The target is the DUF5076 domain-containing protein from unclassified Mesorhizobium; the sequence shown may be one domain of it.

Target sequence: MRPTSRSWRCPMSAKSSRQSKPSRTGVNKMSRELEVPAMVVESSEFNEILRVWIGSDAVVTMQDLFGPNAHNWGMVLADIGMHIARMRLEQDGIPEIETLQALEEGYRGRMSEQFNIQHRSLTGRN

The binder is a 94-residue minibinder, and the first incumbent is this design.

Starting binder sequence: MARTDPIVEPARSDEYRGRPYDIYFIPIFRVSDDGEPDEDDILFIIRVAVTRDGGRTQLTFVHRRISLAEARARADEYVAEGERIARSAIDRDA

The predicted pose of the binder on its target:
């Protein structure tokens, strides 16, 4: 088991290029997507704003429905963090404070990396 | 220069079935306390931006741990990967 830490590390360059089916692969066939709750399926008022998959690569799909108020994104992130802390308490007995501290450290560490980013164009032959 | 650069040119801008899409490459370096970036192990992000039906923008980010040299050497393959992502999203809208 590899701890899929928030570091976004791909465990290894597992190059088993999977057999692609003729379909577009927008839909998994053997992978385990989280099911959409019935109340969301039955109502057009819900919007999906974020999906995350972790594997050899990490993939994130999102749409911004909050417009100019990024504060709302911050509240969503905090709510997810609180749910993570509760889940770890309930499943593994880990104190919520410990999880919240680890989440803060991971978030702050990743943001520090981004402030040190040297942005560049990667125009190989292009 | 010490800050995030404000302007990024896409690696590819094109359209498919009348819908525009953009593909960006975002390399993120691990940097030690003395500011030396590690070019042998970067977090390479392919960012795909697609305008969906109804005018909303969908963003897809693929995070890959590779070297800067590998990212540069395979840039065309990563553009093609991003285009497949964009076109699949546009096809799903249909």
């Amino acid at each position: 088991m590899r701890p899929t830490s928030r570091s976004w590390r791909c465990p290894m360059s597992a190059k088993s290029s999977r057999q692609s089916k003729p379909s577009r692969t927008g839909v998994n066939k053997m992978s385990r997507e989280l099911e959409v709750p019935a109340m969301v399926v039955e109502s057009s008022e819900f919007n999906e704003i974020l999906r995350v998959w972790i594997g050899s690569d990490a993939v994130v799909t999102m749409q911004d429905l909050f417009g100019p108020n990024a504060h709302n994104w911050g509240m969503v992130l905090a709510d997810i963090g609180m749910h993570i802390a509760r889940m770890r308490l309930e499943q593994d007995g880990i104190p919520e404070i410990e999880t919240l501290q680890a989440l803060e450290e991971g978030y702050r560490g990743r943001m520090s990396e981004q402030f040190n980013i040297q942005h560049r164009s990667l125009t190989g032959r292009n | 220069m010490a800050r995030t650069d404000p302007i990024v040119e896409p690696a590819r801008s094109d359209e498919y079935r009348g819908r525009p899409y953009d593909i960006y490459f975002i390399p993120i370096f691990r940097v030690s306390d003395d500011g030396e970036p590690d070019e042998d192990d970067i977090l390479f992000i392919i960012r795909v931006a697609v305008t969906r039906d109804g005018g909303r923008t969908q963003l897809t980010f693929v995070h890959r741990r590779i070297s800067l040299a590998e990212a540069r050497a395979r840039a065309d393959e990563y553009v093609a990967e991003g285009e497949r992502i964009a076109r699949s999203a546009i096809d799903r809208d249909a």

The site on the target combines two strand segments with nearby loops. One segment runs from Ala58 to Met62, the other from Ile117 to Ser121. Around them lie Trp8 in an N-terminal loop, Leu65 and Leu122 in other loops, and the acidic Asp57. The surface therefore offers exposed strand backbone, greasy patches and a negative charge. In the starting model, the binder's strand 4 pairs with the target's 58–62 segment, while its strands 2 and 3 lie against Trp8, Asn116, Ile117 and Leu122. Binder Arg64 forms a salt bridge with target Asp57.

All structures and outcomes here are computed, not measured, and real binding may differ. Each variant is compared with the incumbent, the best design so far, and replaces it only if predicted to bind better.

## Variant 1: position 27

Binder residue 27 lies in strand 2, near the target's Ile117, Arg120 and Leu122. Is P27L a gain-of-affinity substitution?

Result: Yes, predicted affinity improves, and the variant becomes the incumbent. Pro27 makes only slight contact with those three target residues. Leu27 rests against Arg120 and Leu122, and its backbone hydrogen-bonds with the backbone of target Gln118. The binder also shifts in the model, and its Arg92 no longer sits near the like-charged Arg51 of the target. A likely reason for the gain is that proline lacks the backbone N–H that other residues can use in strand pairing, while leucine has it and adds a flexible greasy side chain.

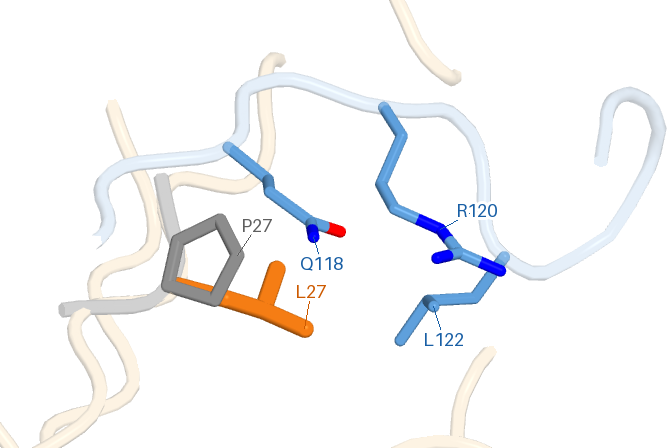
P27L, with the old side chain in gray, the new one in orange and target residues Gln118, Arg120 and Leu122 in blue. In every panel, a dashed line is a polar contact in that particular model; the text goes by what most predictions agree on, which may be fewer bonds.

## Variant 2: position 61

Binder residue 61 sits in strand 4, facing the target's Val60 and Met62. Consider F61Y. Does it raise, lower, or preserve binding to the target?

Result: It preserves predicted binding, so the incumbent stays. Both Phe61 and Tyr61 pair through the backbone with target Val60 and lie against Met62. The replacement keeps the aromatic ring and adds a hydroxyl, which gains no recorded partner; that probably explains the flat outcome. Elsewhere, binder His63 loses its side-chain hydrogen bond to the backbone of target Ala58, with no evident net cost.

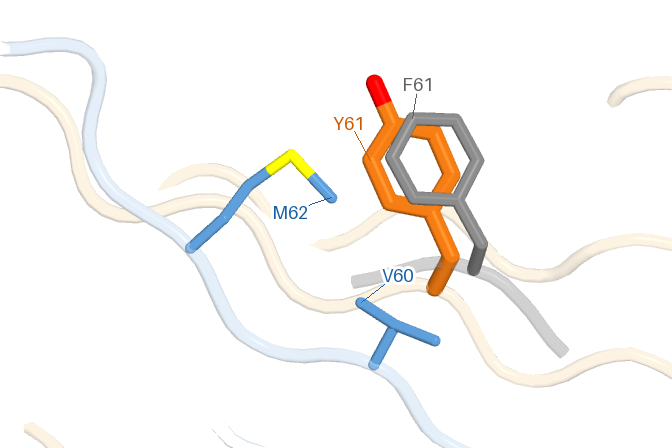
F61Y, shown with target residues Val60 and Met62.

## Variant 3: position 92

Binder residue 92 is near the end of helix 1. Is R92I harmful or helpful to the complex with the target?

Result: Neither; the prediction is roughly neutral, and the incumbent stays. Neither Arg92 nor Ile92 keeps a lasting contact with the target, so exchanging a charged side chain for a greasy one has little to act on here. The modelled pose does move, and binder Glu81 is no longer close to the like-charged Asp57 of the target, but this brings no predicted gain.

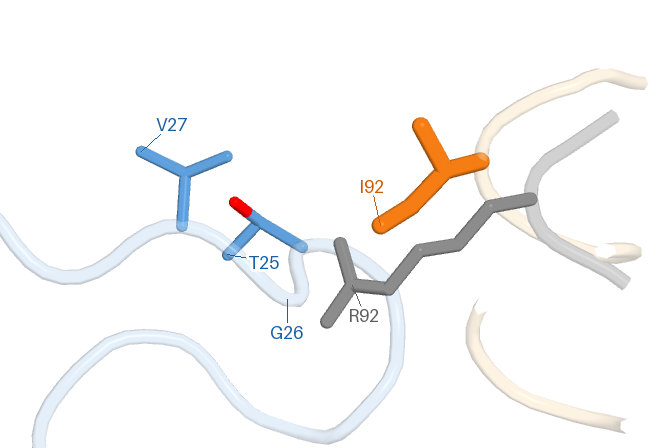
R92I, shown with target residues Thr25, Gly26 and Val27.

## Variant 4: position 44

Binder residue 44 lies in strand 3, beside the target's Leu122. Which direction does binding move with F44Y?

Result: Downward, according to the prediction, so the incumbent stays. Phe44 lies against target Leu122. With Tyr44 the model does not settle on a trustworthy arrangement, so no new contact can be read from it. The two side chains are nearly the same size and both aromatic; the difference is a polar hydroxyl, which may be poorly suited to a place beside a greasy leucine.

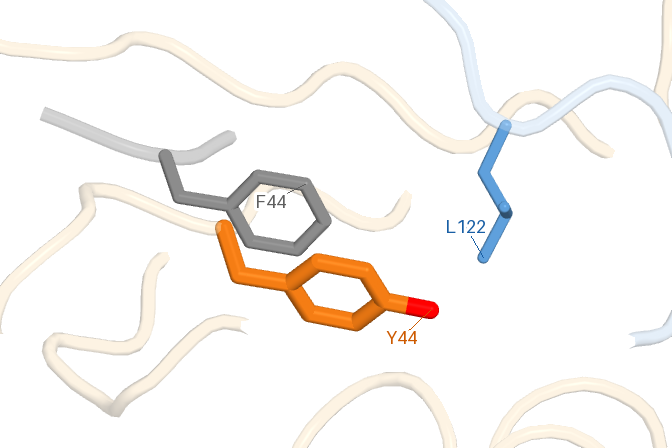
F44Y, shown with target residue Leu122.

## Variant 5: position 7

Binder residue 7 is in the N-terminal loop, close to the target's His119. Does I7Q bring about stronger binding than that of the incumbent?

Result: No; predicted binding matches the incumbent, which stays. Ile7 rests on target His119, whereas the polar Gln7 holds no lasting contact. Losing this one greasy contact is not enough to shift the prediction, which suggests that the Ile7 side chain contributes little.

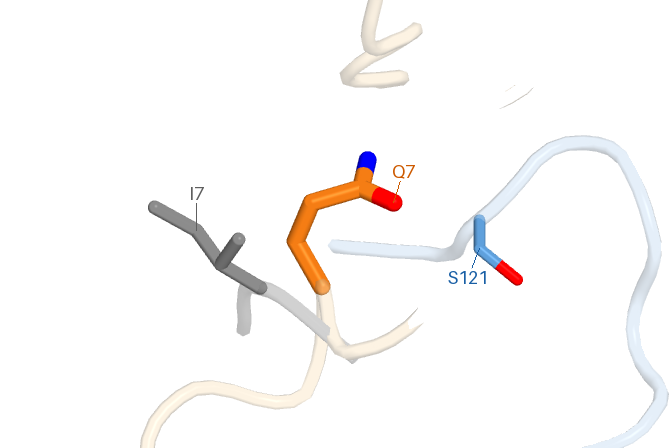
I7Q, with the old binder laid onto the new pose and target residue Ser121 shown.

## Variant 6: positions 9, 64, 65 and 75

Four replacements come together: E9W in the N-terminal loop, R64E and R65D in strand 4, and A75G in helix 1. Is this set a gain-of-affinity substitution?

Result: No, it is predicted to reduce affinity greatly, and the incumbent stays. Before the change, binder Glu9 forms a salt bridge with target Arg125, Arg64 forms one with target Asp57, and Ala75 touches Leu122; Arg65 has no lasting contact. Afterwards the model gives no reliable placement for any of the four. E9W removes one charge partner, and R64E sets a negative charge against the negative Asp57, so lost charge pairing is a plausible cause. The four effects cannot be separated.

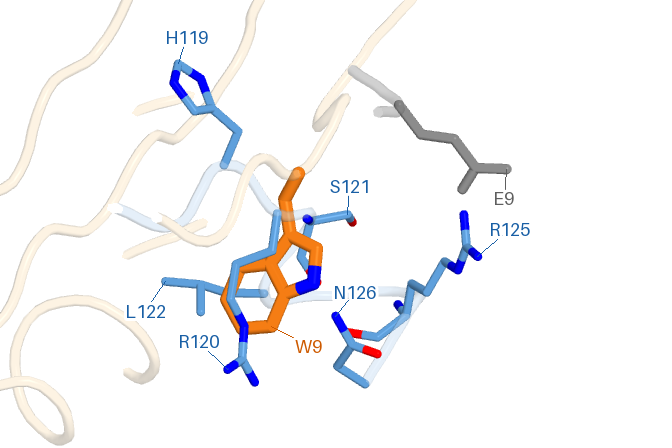
E9W, with the variant laid onto the earlier design's pose and target residues His119, Arg120, Ser121, Leu122, Arg125 and Asn126 shown.

## Variant 7: position 59

Binder residue 59 is in strand 4, paired with the target's Met62. Consider L59V. Does it raise, lower, or preserve binding to the target?

Result: It raises predicted binding, and the variant becomes the incumbent. The backbone pairing with target Met62 is the same for Leu59 and Val59. The new contacts appear elsewhere: binder Val8 touches target His119, and binder Val31 touches target Gln114. Valine, branched close to the backbone, generally favors strands, which may help, but the contacts at position 59 do not themselves explain the gain.

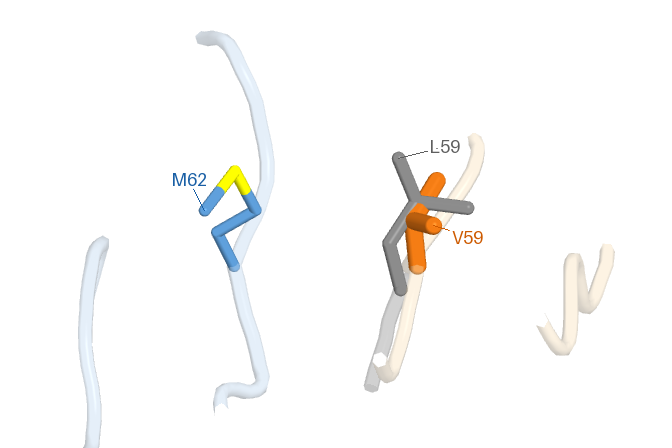
L59V, shown with target residue Met62.

## Variant 8: position 25

Binder residue 25 is in strand 2, against the target's Leu122. Is F25L harmful or helpful to the complex with the target?

Result: Neither; it is predicted to be roughly neutral, and the incumbent stays. Phe25 and Leu25 both rest on target Leu122, but the backbone pairing moves. Residue 25 pairs with Arg120 before and Leu122 after, while binder Leu27 switches from Gln118 to Arg120. Leu27 also gains contact with Leu122, and binder Ile28 gains His119, as Val8 and Ile26 lose it. Since a greasy side chain remains over Leu122 and contacts are exchanged rather than simply lost, a flat outcome is reasonable.

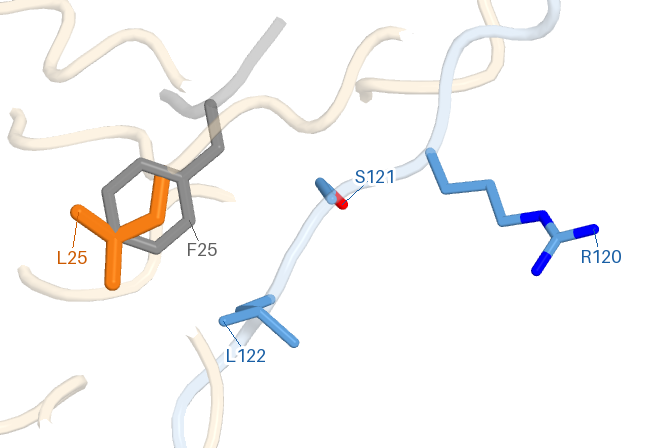
F25L, shown with target residues Arg120, Ser121 and Leu122.

## Variant 9: position 30

Binder residue 30 is at the end of strand 2, near the target's Glu113. Which direction does binding move with R30Y?

Result: Nowhere; predicted binding stays flat, and the incumbent stays. Arg30 forms a salt bridge with target Glu113. Tyr30 gives that up and rests on Phe115 instead, while neighboring binder Val31 loses its backbone pairing with Gln114 and its contacts with Gln114 and Phe115. An aromatic contact in place of a charged one may roughly offset these losses.

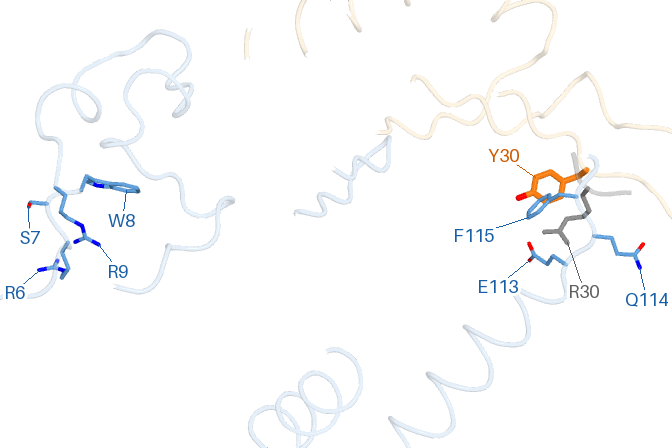
R30Y, shown with target residues Arg6, Ser7, Trp8, Arg9, Glu113, Gln114 and Phe115.

## Variant 10: position 72

Binder residue 72 is in helix 1, near the target's Arg120 and Asn126. Does R72H bring about stronger binding than that of the incumbent?

Result: No; predicted binding matches the incumbent, which stays. Arg72 touches Asn126 but sits near Arg120, which carries the same charge. His72 leaves both and rests on Leu122. Binder Thr60 also gains packing against Thr61, while Val31 loses Gln114 and Phe115, and His63 loses Val60. Relief from like charge may be balanced by the contacts lost elsewhere.

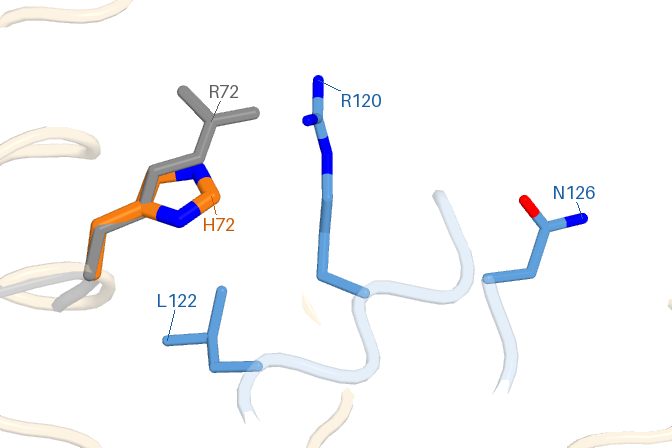
R72H, shown with target residues Arg120, Leu122 and Asn126.

## Variant 11: position 65

Binder residue 65 is toward the end of strand 4. Is R65L a gain-of-affinity substitution?

Result: No, predicted affinity is unchanged, and the incumbent stays. Neither Arg65 nor Leu65 of the binder maintains contact with the target. Losing a positive charge and gaining a greasy side chain probably matters little where nothing on the target is engaged.

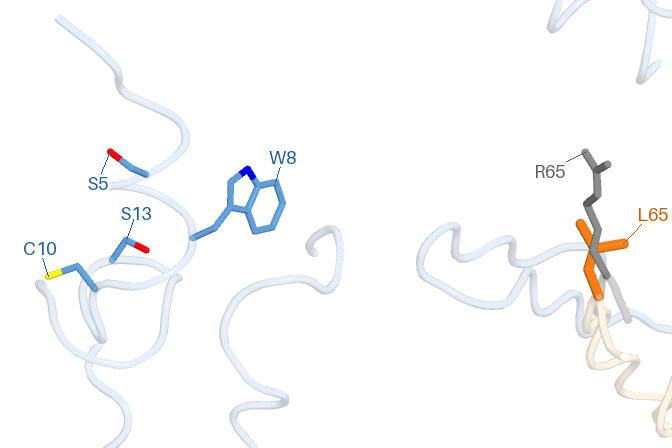
R65L, shown with target residues Ser5, Trp8, Cys10 and Ser13.

## Variant 12: position 60

Binder residue 60 is in the middle of strand 4, next to the target's Thr61. Consider T60N. Does it raise, lower, or preserve binding to the target?

Result: It lowers predicted binding greatly, and the incumbent stays. The Thr60 side chain hydrogen-bonds with target Thr61. With Asn60, the model offers no dependable pose from which to read a replacement contact. Asparagine is also able to hydrogen-bond, so polarity alone seems insufficient here; its different size and shape may fit poorly.

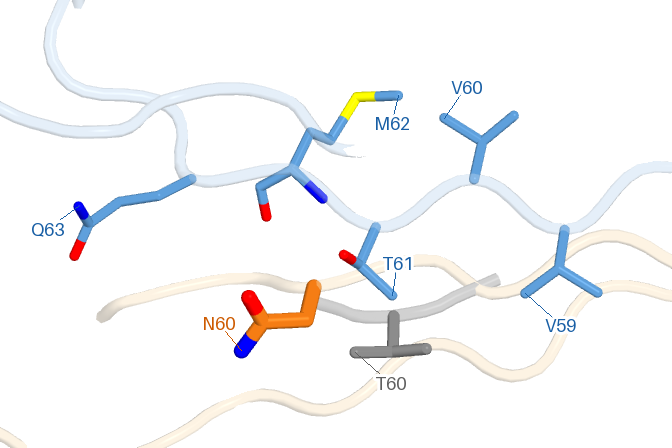
T60N, shown with target residues Val59, Val60, Thr61, Met62 and Gln63.

## Variant 13: position 63

Binder residue 63 is in strand 4, against the target's Ala58 and Val60. Is H63K harmful or helpful to the complex with the target?

Result: Harmful, by prediction, so the incumbent stays. Lys63 keeps the backbone pairing with target Ala58 and still touches it. It loses the His63 side-chain hydrogen bond to the Ala58 backbone and the contact with Val60, and its positive charge now lies near target Arg110. That repulsion is a likely cost. The pose also shifts: Phe25 and Val31 lose backbone pairings with Arg120 and Gln114, and Val31 loses its packing on Gln114, while Leu27 gains Leu122 and Phe29 gains Arg120.

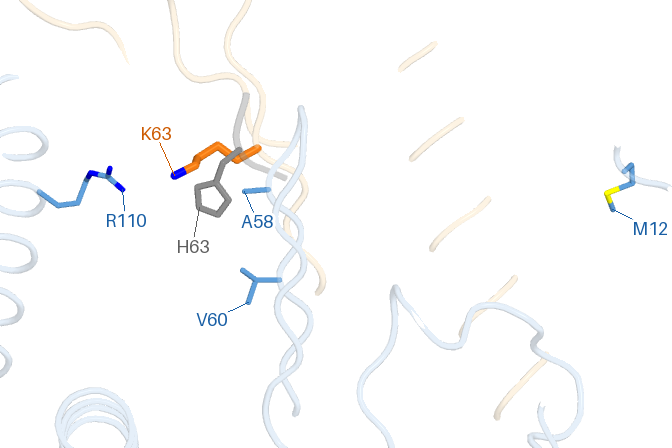
H63K, shown with target residues Met12, Ala58, Val60 and Arg110.

## Variant 14: positions 25, 63 and 66

Three replacements come together: F25L in strand 2, and H63S and I66A in strand 4. Which direction does binding move with this set?

Result: Upward, according to the prediction, and the variant becomes the incumbent. Leu25 again rests on target Leu122 and pairs with its backbone, and strand 2 makes the same exchange of contacts seen with F25L alone. Ser63 keeps only the backbone pairing with Ala58, giving up the histidine's other contacts. Neither Ile66 nor Ala66 holds the target. F25L alone is predicted neutral, so the gain probably involves H63S, I66A or the combination, but the contacts do not show which.

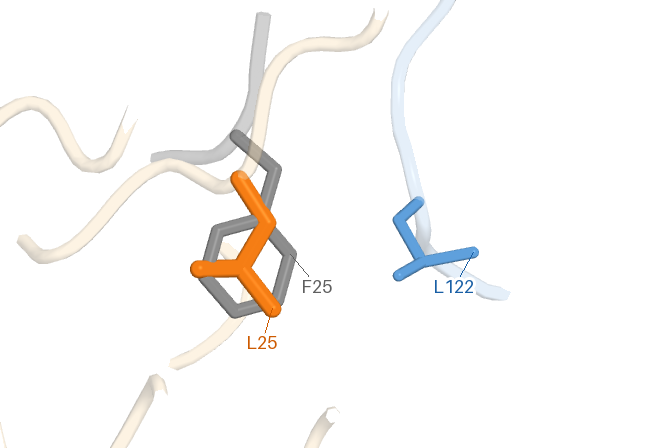
F25L, with the old binder laid onto the new pose and target residue Leu122 shown.

## Variant 15: position 8

Binder residue 8 is in the N-terminal loop, beside the target's Ser121. Does V8G bring about stronger binding than that of the incumbent?

Result: No; predicted binding matches the incumbent, which stays. Val8 rests on target Ser121, and Gly8, with no side chain beyond a hydrogen, makes only marginal contact. Meanwhile binder Arg30 forms a salt bridge with target Glu113, which may compensate for the lost packing.

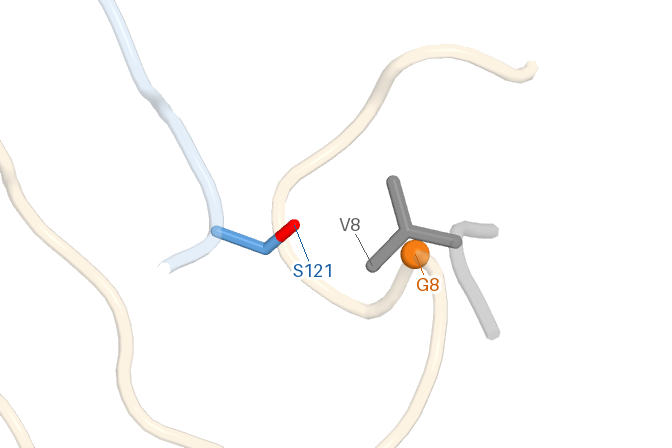
V8G, shown with target residue Ser121.

## Variant 16: positions 27, 30, 59 and 61

Four replacements come together: L27W and R30Y in strand 2, and V59L and F61Y in strand 4. Is this set a gain-of-affinity substitution?

Result: No, it is predicted to reduce affinity greatly, and the incumbent stays. Trp27 still touches target Arg120 but loses Leu27's backbone pairing there and its contact with Leu122. Tyr30 gains Glu113, where Arg30 has only slight contact with Asn116 and Ile117. Residues 59 and 61 keep their contacts. The pose shifts, and binder Leu25 loses both its pairing and packing at Leu122, while Ile28 loses His119. The bulk of tryptophan may disturb strand 2, though the set does not isolate it. R30Y and F61Y were each neutral alone in earlier incumbents.

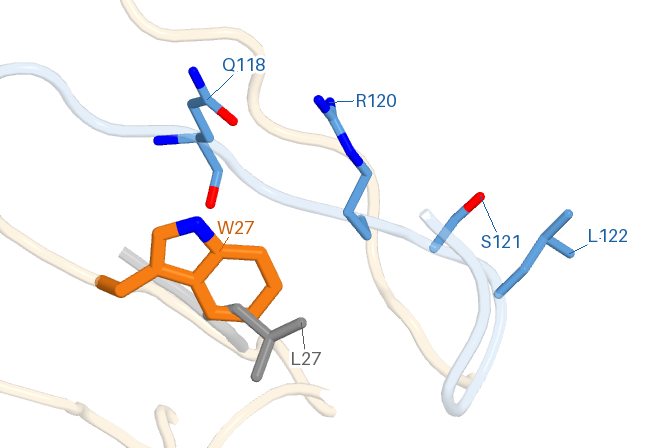
L27W, shown with target residues Gln118, Arg120, Ser121 and Leu122.

## Variant 17: positions 8, 28, 44 and 53

Four replacements come together: V8G in the N-terminal loop, I28A in strand 2, F44L in strand 3 and D53A in a loop. Consider the set. Does it raise, lower, or preserve binding to the target?

Result: It raises predicted binding, and the variant becomes the incumbent. Ala28 leaves target Ile117 and His119 and rests on Trp8. Gly8 makes less contact with Ser121 than Val8 does, but the backbone of binder Ile7 now hydrogen-bonds with Ser121. Residue 44 has only slight contact with Leu122 either way, and residue 53 has none. Ile26 gains His119, while Leu27 loses Arg120 and Val31 loses Ile117. Smaller side chains at 8 and 28 may allow a closer fit, but V8G alone is neutral and the other three are not separated.

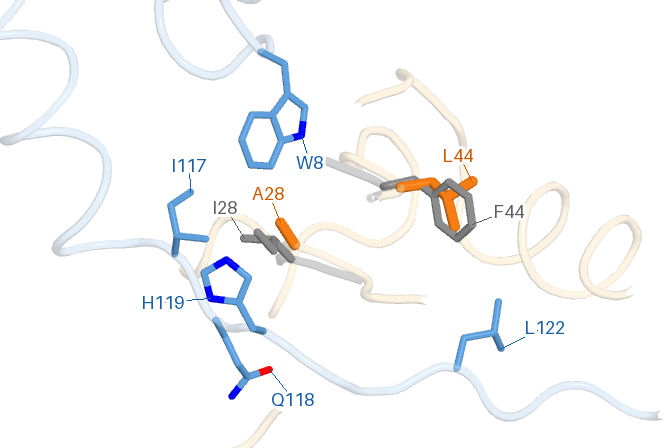
I28A and F44L, shown with target residues Trp8, Ile117, Gln118, His119 and Leu122.

## Variant 18: positions 27, 60 and 76

Three replacements come together: L27V in strand 2, T60V in strand 4 and D76P in helix 1. Is this set harmful or helpful to the complex with the target?

Result: Harmful, with a large predicted loss, so the incumbent stays. Val27 keeps Leu27's pairing with target Arg120 and its contact with Leu122. Val60 touches Thr61 but cannot replace the threonine side chain's hydrogen bond. Binder Gln58 and the backbone of Val59 gain hydrogen bonds to Thr61, and Ala28 gains His119, yet the prediction still falls. Residue 76 does not touch the target, but proline often disrupts helices, so damage to the binder's own fold is also possible. The shares cannot be separated.

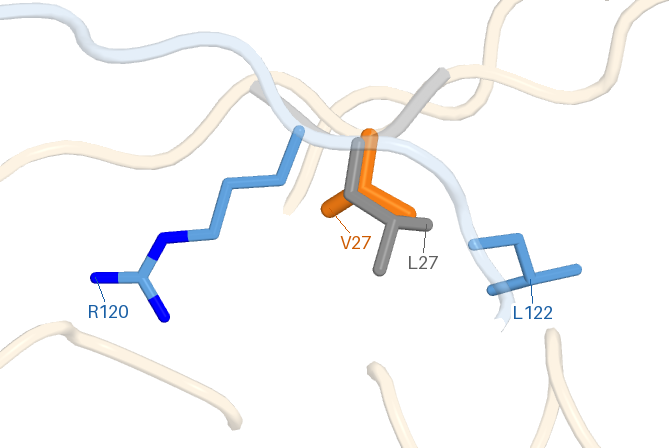
L27V, shown with target residues Arg120 and Leu122.

## The final design and what this target wants

The best design overall is the variant with V8G, I28A, F44L and D53A added to the earlier gains. It is predicted to bind far better than the starting design.

Final binder sequence: MARTDPIGEPARSDEYRGRPYDIYLILAFRVSDDGEPDEDDILLIIRVAVTRAGGRTQVTFVSRRASLAEARARADEYVAEGERIARSAIDRDA

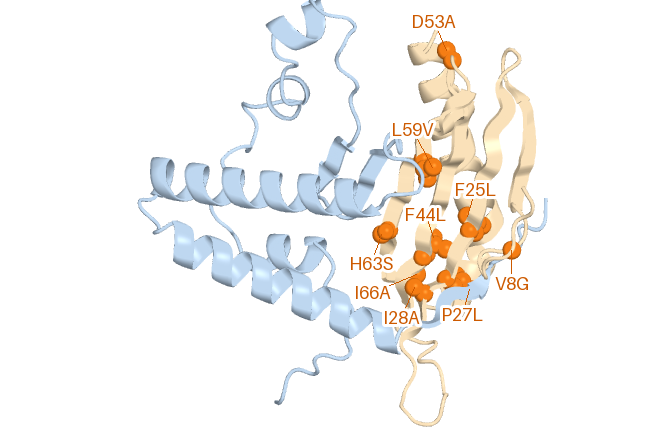
The whole final complex, with the target in pale blue, the binder in pale orange and the side chains that differ from the start as orange spheres.

The predictions favor a binder that pairs with both target strand segments. In strand 2, residues 25, 27, 29 and 31 pair with Leu122, Arg120, Gln118 and Asn116. Leucine suits position 27 better than proline; tryptophan and valine there appear only in sets that fall sharply, so their own effects remain uncertain. Position 25 accepts phenylalanine or leucine over Leu122. Alanine at 28, resting on Trp8, belongs to a favorable set but is untested alone.

In strand 4, residues 59, 61 and 63 pair with Met62, Val60 and Ala58. Valine is favored over leucine at 59, and phenylalanine or tyrosine serves at 61. Threonine is the safest choice at 60: asparagine does much worse, and valine appears only in a failing set. At 63, avoid lysine near Arg110; serine is acceptable within a favorable set. Arg64 is worth keeping opposite Asp57, though its reversal was tried only alongside other replacements.

At 44, avoid tyrosine; leucine is tolerated within a favorable set. Positions 7, 8, 30, 65, 72 and 92 each accept the single replacement tried, so they look like places for adjustment rather than the source of predicted affinity.